Minibinder variants against a bacterial putative 4-hydroxybenzoyl-CoA thioesterase

Target, a putative 4-hydroxybenzoyl-CoA thioesterase: MMLSNTLKRRVEWGDCDPAGIVFNPQFFRWFDHGTSMLYEAAGWPKQEMLAKFGAAGCPLVDTRATFKAPCSYGDDIEITTEVAEVKDRSFDIRHTLTKNGKVCVEGVETRVWTVKDPERGLKSAPIPEELVRRFRAE

Starting binder: DELLEFYYKIAMVYLEILREYLPGDPEVQQILDRLYERAKRIYEEGGEDAVDEMLEVYNDLMEIYYQKLGNDPEIHEKARERFERAKAQ

A model of the two together, with the target as the first chain:
């Protein structure tokens, strides 16, 4: 069972175009917030996590989303963000946005654990074992 | 198909709004004419991909709206009223 976090929101006019449909870039902002909450569920806000483990960052190297149904003004939605896979130097995060139990949007992102490198500036590094255990909810 | 008709109607209202508020921009009007013709073909032909294709038209129109008119609160209010009237019919 992998670490996860669920956010609940009401779709507001500020999330929507004039037709009352969620403006597509808004989904990625919600997903970014979900990822931040996932790090907090692991034990630390992102900047504290990076400082604790001596990391330079965990940059996004790939992202995609599938839009299956519209989300409209006034909808009550849930966004579940979860660790999908943990590899030696990278990890995948999955987002699932549901309305009334029905999936409307799916997102996947891949991040790489990095440290500073005297020659290259940044390089990939193994994910610390304590963080791997937290991502795996161990 | 209900979802195809839904997006087609929304696309037509966006076209109406953009034509009304950007009448003096010939590059935009040319783009709107192409999008209008594409939306009509998709709606009339239908098919397995029609909903996804209409969604592309809707997204293009929404992006133009955001880029050209998105910073004007009075236009946003009038656009919402236009969509509400269209939904009531």
């Amino acid at each position: 069972m992998m670490l996860s976090n669920t956010l609940k929101r009401r779709v507001e006019w500020g999330d929507c175009d004039p037709a009352g449909i969620v403006f597509n870039p808004q989904f990625f902002r919600w997903f970014d917030h979900g990822t931040s909450m996932l790090y907090e569920a692991a034990g630390w806000p992102k900047q504290e996590m990076l400082a604790k483990f001596g990391a330079a960052g965990c940059p996004l190297v790939d992202t995609r989303a599938t839009f299956k149904a519209p989300c409209s003004y006034g909808d009550d939605i849930e966004i579940t963000t979860e660790v999908a896979e943990v590899k030696d130097r990278s990890f995948d995060i999955r987002h699932t946005l549901t309305k009334n139990g029905k999936v409307c949007v799916e997102g996947v992102e891949t991040r790489v654990w990095t440290v500073k490198d005297p020659e290259r500036g940044l390089k990939s590094a193994p994910i610390p074992e304590e963080l791997v255990r937290r991502f795996r909810a161990e | 198909d209900e979802l195809l008709e839904f997006y087609y109607k929304i696309a037509m209202v966006y076209l109406e709004i953009l034509r009304e508020y950007l009448p003096g921009d010939p590059e935009v009007q040319q783009i709107l004419d192409r999008l209008y013709e594409r939306a009509k073909r998709i709606y009339e032909e239908g098919g397995e991909d029609a909903v996804d294709e209409m969604l592309e038209v809707y997204n293009d129109l929404m992006e133009i709206y955001y880029q050209k008119l998105g910073n004007d609160p009075e236009i946003h209010e009038k656009a919402r009223e236009r969509f509400e009237r269209a939904k009531a019919q």

All structures and binding outcomes here are computational estimates, and none has been measured.

Variant 1. Mutant: Y43K/Y58K/Y66D; predicted classification: affinity-reducing relative to the starting binder, which serves as the baseline. Three binder tyrosines, one in helix 2 and two in helix 3, give way to charged residues. Neither design can be placed reliably on the target, so no contact explains the decline. The mutations are dropped.

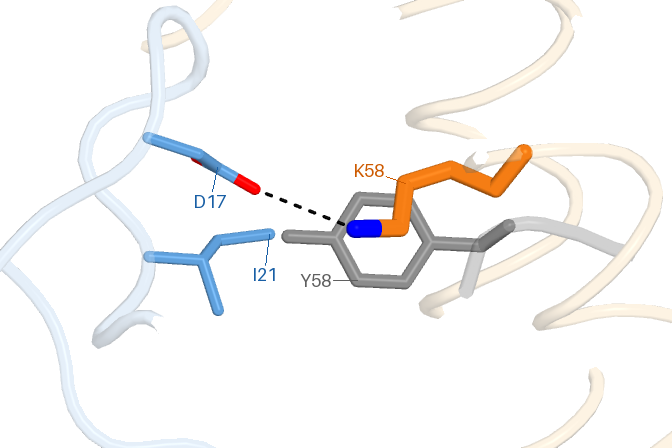
Y58K beside target D17 and I21, with the old side chain in gray, the new one in orange and target residues in blue. The close-ups each come from a single predicted structure, whose polar contacts are dashed; the discussion ignores those that don't recur across predictions.

Variant 2. Y65L/R80L/K87Y is predicted to leave the binder holding the target less tightly. Helix 3 trades an aromatic ring for leucine, and helix 4 loses two positive charges to more hydrophobic side chains. The binding geometry is uncertain before and after, leaving the cause open. The baseline stays.

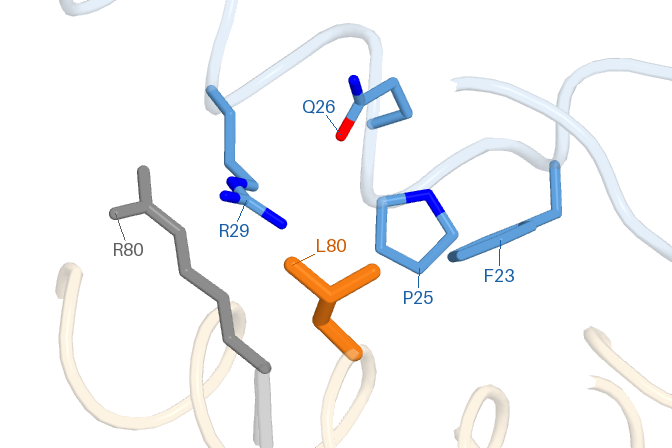
R80L near target F23, P25, Q26 and R29, with the old binder superimposed on the new pose.

Variant 3. In terms of modelled binding, Y14H/Y58W makes the binder inferior to the baseline. Both sites stay aromatic, with a smaller ring in helix 1 and a larger one in helix 3. Without a dependable pose for either design, the rings cannot be assigned target partners. Neither mutation is kept.

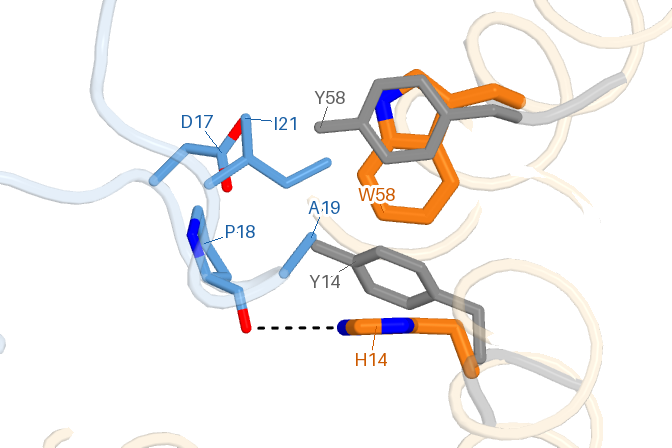
Y14H/Y58W near target D17, P18, A19 and I21, with the old binder overlaid on the new pose.

Variant 4. Under Y58K/Y66W/H76M, the interface is expected to become weaker. Helix 3 gains a positive charge and a bulky indole, while a polar ring in helix 4 becomes a flexible, nonpolar chain. The binder still has no well-defined position on the target, and the variant is set aside.

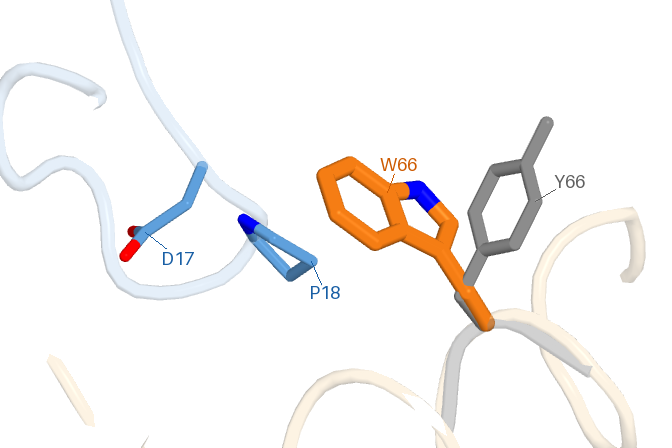
Y66W next to target D17 and P18, with the old binder aligned to the new pose.

Variant 5. Introduce I10L/Y14Q/Y66K and the result is a decline in predicted binding. The swap at binder position 10 in helix 1 is conservative, whereas positions 14 and 66 exchange aromatic surface for flexible polar chains. There are no trustworthy contacts to compare, and the baseline is unchanged.

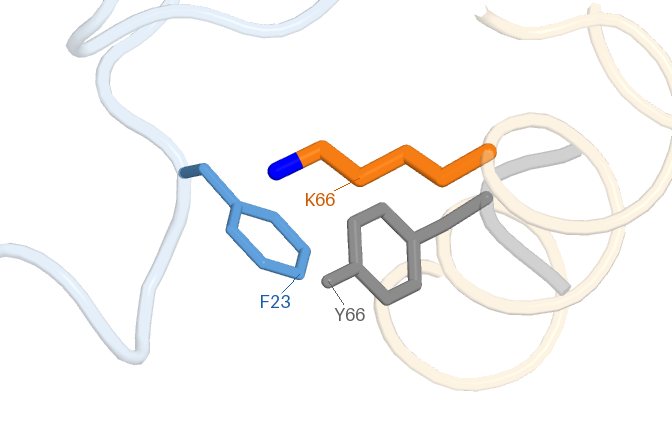
Y66K shown with target F23.

Variant 6. Built from the baseline, Y14F/Y66M/F83L is computed to be the weaker binder. It removes a hydroxyl from helix 1 and replaces rings in helices 3 and 4 with smaller hydrophobic groups. Its placement is again unresolved, so the loss has no clear structural explanation. It is not carried forward.

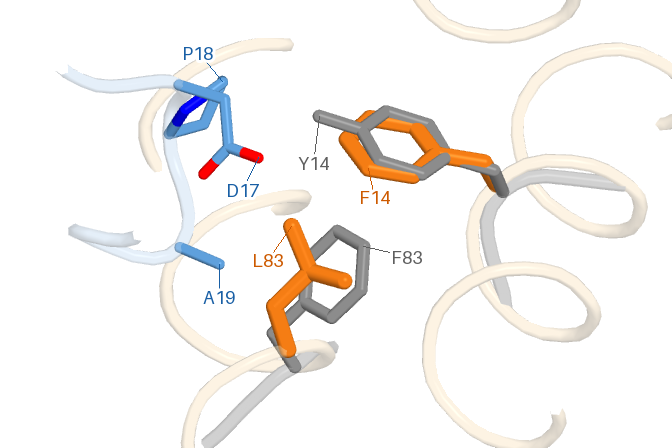
Y14F/F83L near target D17, P18 and A19, with the old binder superimposed on the new pose.

Variant 7. Mutant: Y66I/H76L/F83S; predicted classification: affinity-reducing. Branched aliphatic residues enter helices 3 and 4, and the phenyl ring at binder position 83 gives way to a small polar group. No convincing arrangement with the target emerges, and the starting binder remains the baseline.

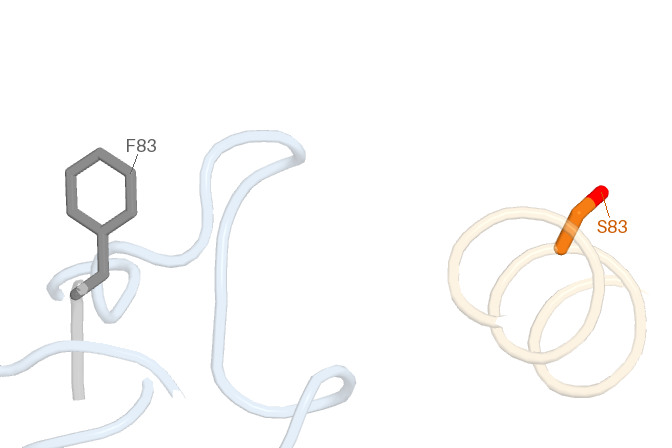
F83S with the old binder overlaid on the new pose and no target residue near enough to draw.

Variant 8. D52M/L55M/Y66Q is predicted to leave the binder holding the target more tightly. With these three helix 3 mutations, the complex takes on a defined geometry. Binder Q66 rests against P18 in a target loop, binder M55 grazes target N24, and binder M52 has no consistent partner. Glutamine may suit the proline by offering its methylene groups while keeping a polar tip for solvent. That cannot be the whole explanation, since lysine and methionine offer similar chains and appear at position 66 in losing combinations. No mutation is isolated, and all three enter the baseline.

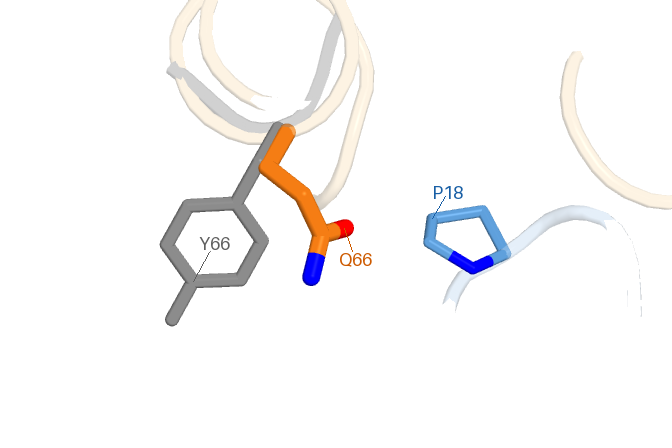
Y66Q beside target P18, with the old binder aligned to the new pose.

Variant 9. In terms of modelled binding, Y58K/N59D/M62A makes the binder far superior to the baseline. All three sites lie in helix 3. Before the change, binder Y58 hydrogen-bonds to target D17 and lies against target D17 and I21; K58 instead forms a salt bridge with that aspartate. Binder N59 has no stable contact, whereas D59 meets target F23 and hydrogen-bonds to the backbone of target N24, although it also brings a negative charge close to target D17. Binder M62 touches target D17, P18 and F23, and the much smaller A62 retains D17 and F23.

Elsewhere, binder M52 now reaches target F67 and binder M55 settles against target N24, while binder F83 loses target P18. A plausible reading is that alanine lets the helix sit closer to the loop while lysine complements its charge, but the credit belongs to the set. Y58K also appears in losing variants 1 and 4, so any benefit seems to depend on its surroundings. This variant becomes the baseline.

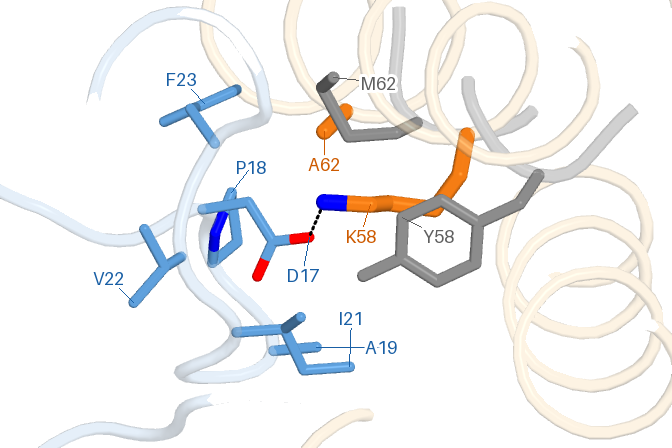
Y58K/M62A with target D17, P18, A19, I21, V22 and F23.

Variant 10. Under D59R/A62E/Y65Q, the interface is expected to become much weaker. In the baseline, these helix 3 residues cover target D17, P18 and F23, and binder D59 bonds to the backbone of target N24. The variant has no reliable pose. Arginine removes the like-charge pairing at position 59 but cannot accept a hydrogen bond as aspartate does, and glutamate adds bulk and negative charge at a site facing target D17. Either could contribute, as could taking the binder's Y65 ring away from target P18. The baseline stays.

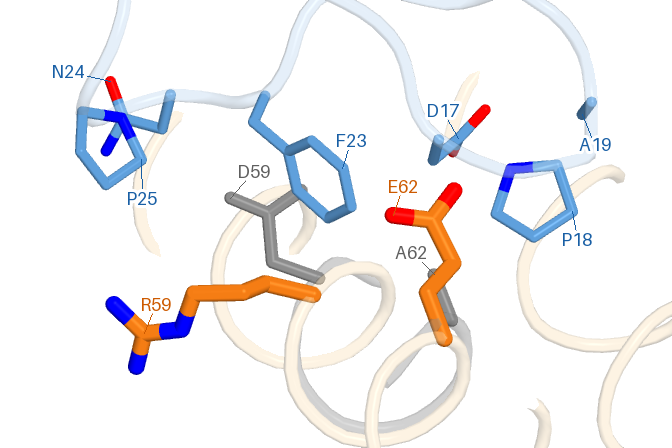
D59R/A62E near target D17, P18, F23 and N24, with the variant superimposed on the baseline pose.

Variant 11. Introduce M52D/A62M/K87R and the result is a steep decline in predicted binding. Binder M52 lies against target F28 and F67, but the restored aspartate, a poor match for aromatic surface, makes no lasting contact. Binder M62 keeps target D17 and exchanges target F23 for P18. In helix 4, R87 preserves the lysine's hydrogen bond to the backbone of target A19 but leans on target G20 instead of I21. Binder F83 regains target P18, yet binder Y14 loses its hydrogen bond to target D17 and its contact with P18, and binder M55 loses its packing against target N24. These scattered changes suggest a shift in how the binder sits. None of the mutations is kept.

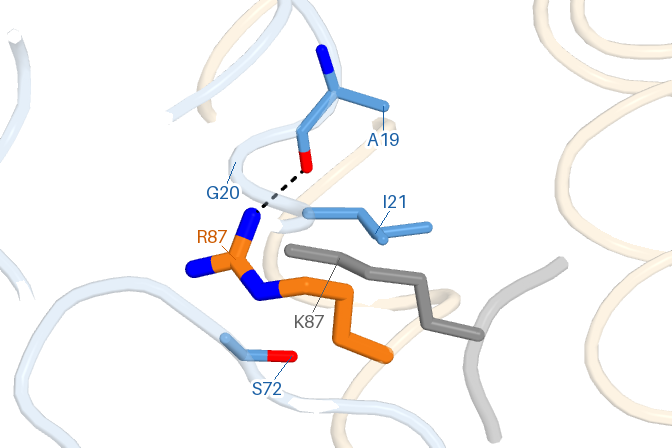
K87R with target A19, G20, I21 and S72.

Variant 12. Built from the baseline, A62W/Q66N/F83E is computed to be by far the weaker binder. Beforehand, binder A62 faces target D17 and F23, Q66 touches target P18, and F83 covers target A19. Afterward, the binder cannot be positioned with confidence. Tryptophan may be too large for the alanine's site, though the shorter amide at 66 and the charge replacing the ring at 83 are also candidates. The variant is dropped.

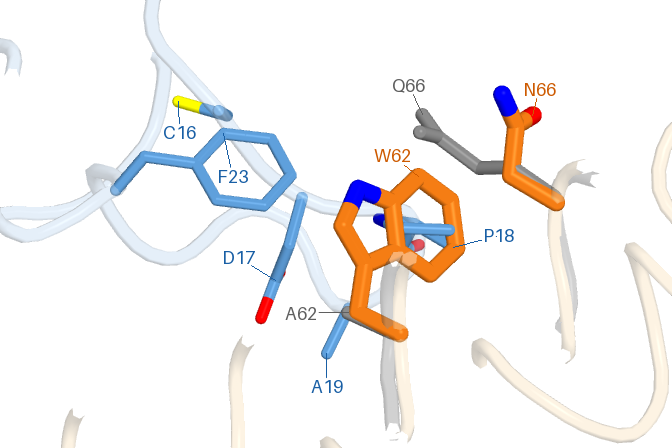
A62W/Q66N near target C16, D17, P18, A19 and F23, with the variant overlaid on the baseline pose.

Variant 13. Mutant: A62R/Y65R; predicted classification: strongly affinity-reducing. Two long cations in helix 3 replace the methyl group against target D17 and F23 and the ring against target P18, and the binding mode becomes uncertain. Extra positive charge near the target's aspartate is apparently not enough. Crowding, or loss of the favorable aromatic–proline pairing, may outweigh it. The baseline stays.

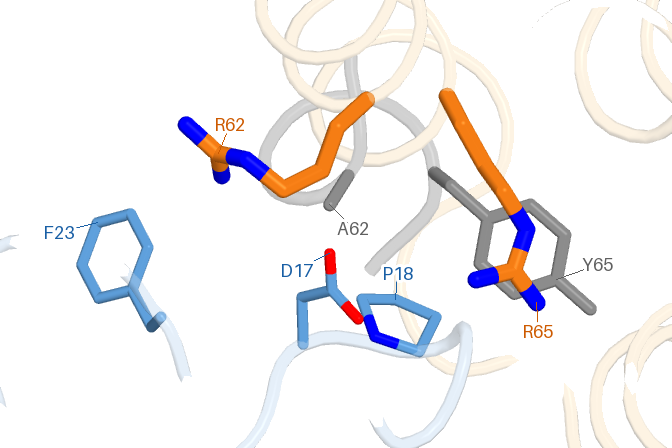
A62R/Y65R with target D17, P18 and F23.

Variant 14. F6W/V51N/F83L is predicted to leave the binder holding the target less tightly. In helix 1, W6 keeps the phenylalanine's contacts with target I21 and P70, and in helix 4, L83 still meets target A19. Binder V51 in helix 3 only brushes target F67, whereas N51 hydrogen-bonds to its backbone. Binder M55 gains target F27, binder K87 gains packing against target A19, and binder D59 is no longer close to the charge of target D17. Against these gains, binder Y14 stops packing against target P18 and A19. That loss may matter, but the contacts do not clearly explain the decline. The mutations are discarded.

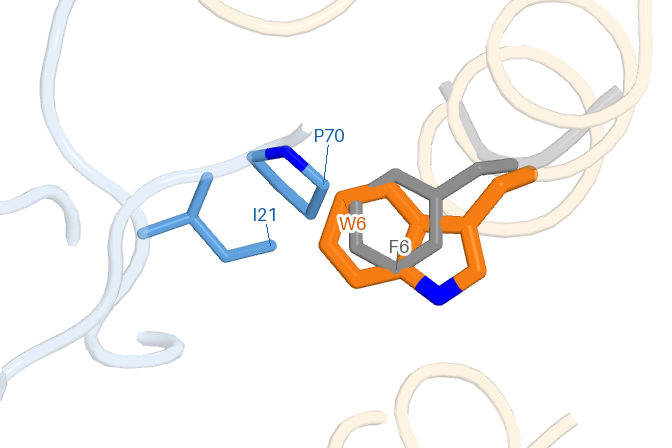
F6W beside target I21 and P70.

Variant 15. In terms of modelled binding, L3Q/K58H/K87F makes the binder far inferior to the baseline. Binder L3 in helix 1 normally nestles against target F67, K68, A69 and P70, and glutamine makes that site polar. Histidine, usually neutral, is a poor substitute for binder K58 in the salt bridge to target D17. A phenylalanine side chain cannot reproduce the hydrogen bond from binder K87 to the backbone of target A19. Any of these could explain why the variant lacks a credible pose, and it is set aside.

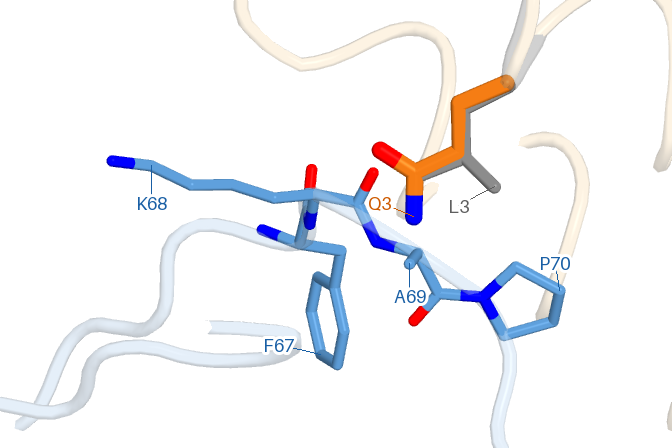
L3Q near target F67, K68, A69 and P70, with the variant aligned to the baseline pose.

Variant 16. Under I10Y/V51M/A62F, the interface is expected to become much weaker. Each binder side chain grows: I10 at target I21, V51 at the fringe of target F67, and A62 at target D17 and F23. The complex is no longer well defined, possibly because the interface is overfilled. This fits the other enlargements of A62, although each comes with additional mutations. The baseline is unchanged.

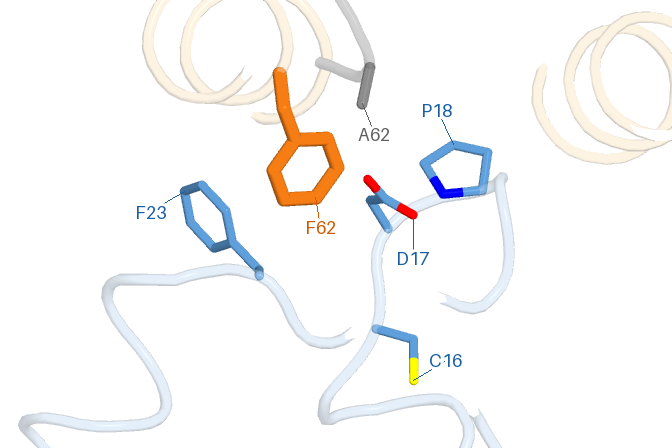
A62F with target C16, D17, P18 and F23.

Variant 17. Introduce I10F/D59E/E63A and the result is a sharp drop in predicted binding. Binder I10, which rests on target I21, again becomes aromatic. Glutamate keeps the charge of binder D59, but its extra methylene could misalign the hydrogen bond to the backbone of target N24. Binder E63 only skims target F23 before being shortened. The variant's placement is too uncertain to test these explanations, and it is not kept.

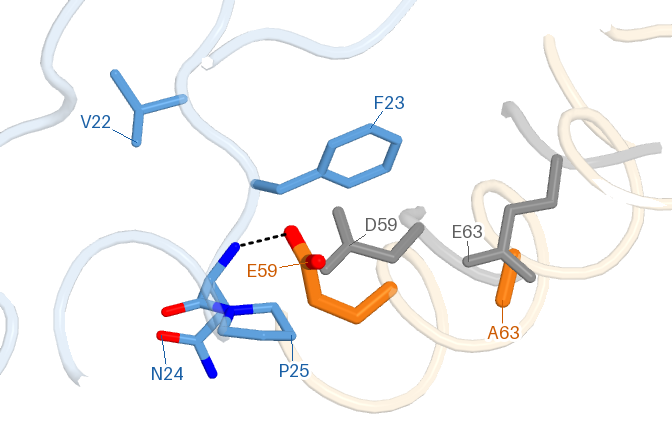
D59E/E63A with target V22, F23, N24 and P25.

Variant 18. Built from the baseline, E56N/L61F is computed to be the stronger binder. In helix 3, E56 makes only glancing contact with target N24, whereas N56 hydrogen-bonds to it. The shorter, neutral amide can both donate and accept, which may suit that asparagine. Binder M55 also gains packing against target F27. Binder position 61 has no persistent target contact as leucine or phenylalanine, but an indirect contribution cannot be excluded. Both mutations join the baseline.

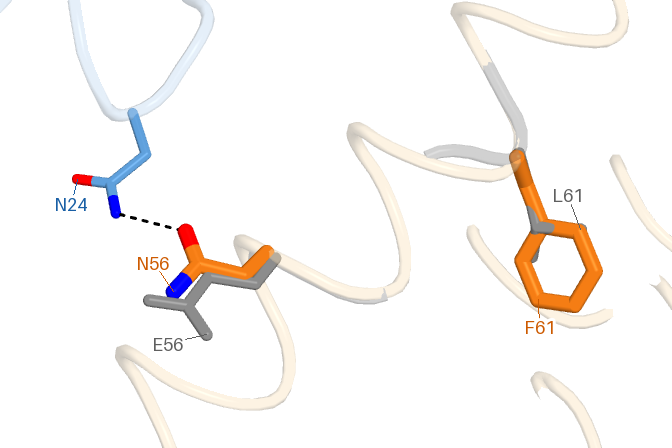
E56N/L61F shown with target N24.

Variant 19. Mutant: Y8F/K9R/R85A; predicted classification: roughly affinity-neutral. Binder positions 8 and 9 in helix 1 and position 85 in helix 4 make no sustained contact with the target before or after, which probably explains the tolerance. The mutations are not carried forward.

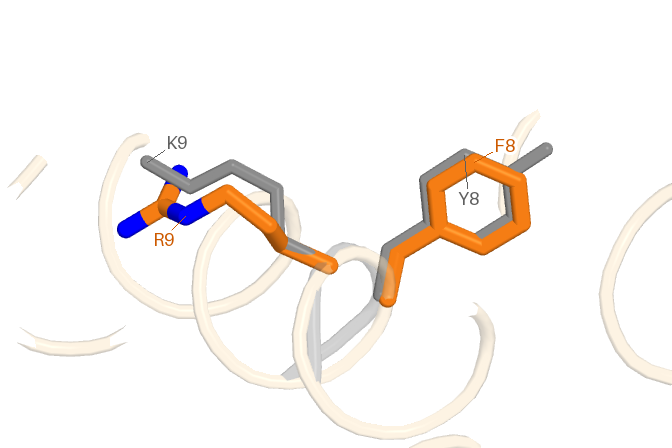
Y8F/K9R, with no target residue near enough to draw.

The best design overall is variant 18, which carries D52M/L55M/E56N/Y58K/N59D/L61F/M62A/Y66Q. Its interface is confidently modelled, and its predicted binding is far better than that of the starting binder.

Final binder: DELLEFYYKIAMVYLEILREYLPGDPEVQQILDRLYERAKRIYEEGGEDAVMEMMNVKDDFAEIYQQKLGNDPEIHEKARERFERAKAQ

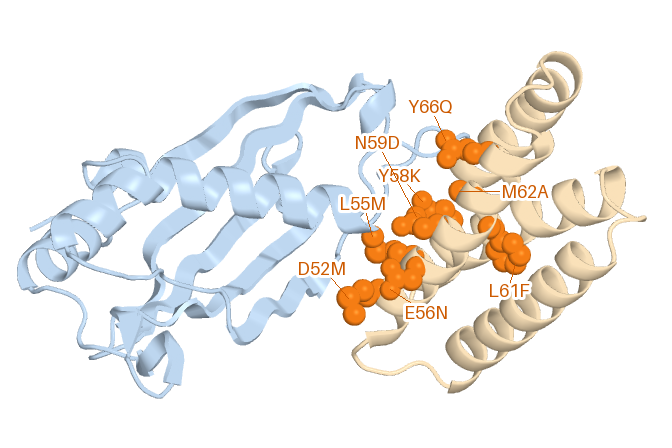
The whole final complex, with the target in pale blue, the binder in pale orange and side chains that differ from the start as orange spheres.

The predictions favor a binder that surrounds the target loop from D17 to F23 and extends to target N24, F27 and the stretch from F67 to P70. On binder helix 3, they favor lysine at 58 to pair with target D17 and a small residue at 62 against target D17 and F23. Short polar side chains, N56 and D59, supply hydrogen bonds to target N24, even though D59 sits near a like charge. Methionines at 52 and 55 cover target F67, with M55 also reaching target N24 and F27, while binder Y65 and Q66 lie against target P18.

The remaining contacts come from residues present at the start. In helix 1, hydrophobic L3, F6 and I10 together cover target I21 and F67 to P70, while Y14 offers a ring to target P18 and A19 and hydrogen bonds to target D17 and the A19 backbone. In helix 4, H76 meets target P18, F83 meets target A19, and K87 bonds to the same alanine's backbone while resting on target I21.

The predictions disfavor combinations that enlarge binder position 62, put an aromatic ring at 10, lengthen the side chain at 59, make 3 or 52 polar, or remove the ring at 65 or the lysines at 58 and 87. Every variant changes several residues at once, so these preferences for individual positions remain inferences.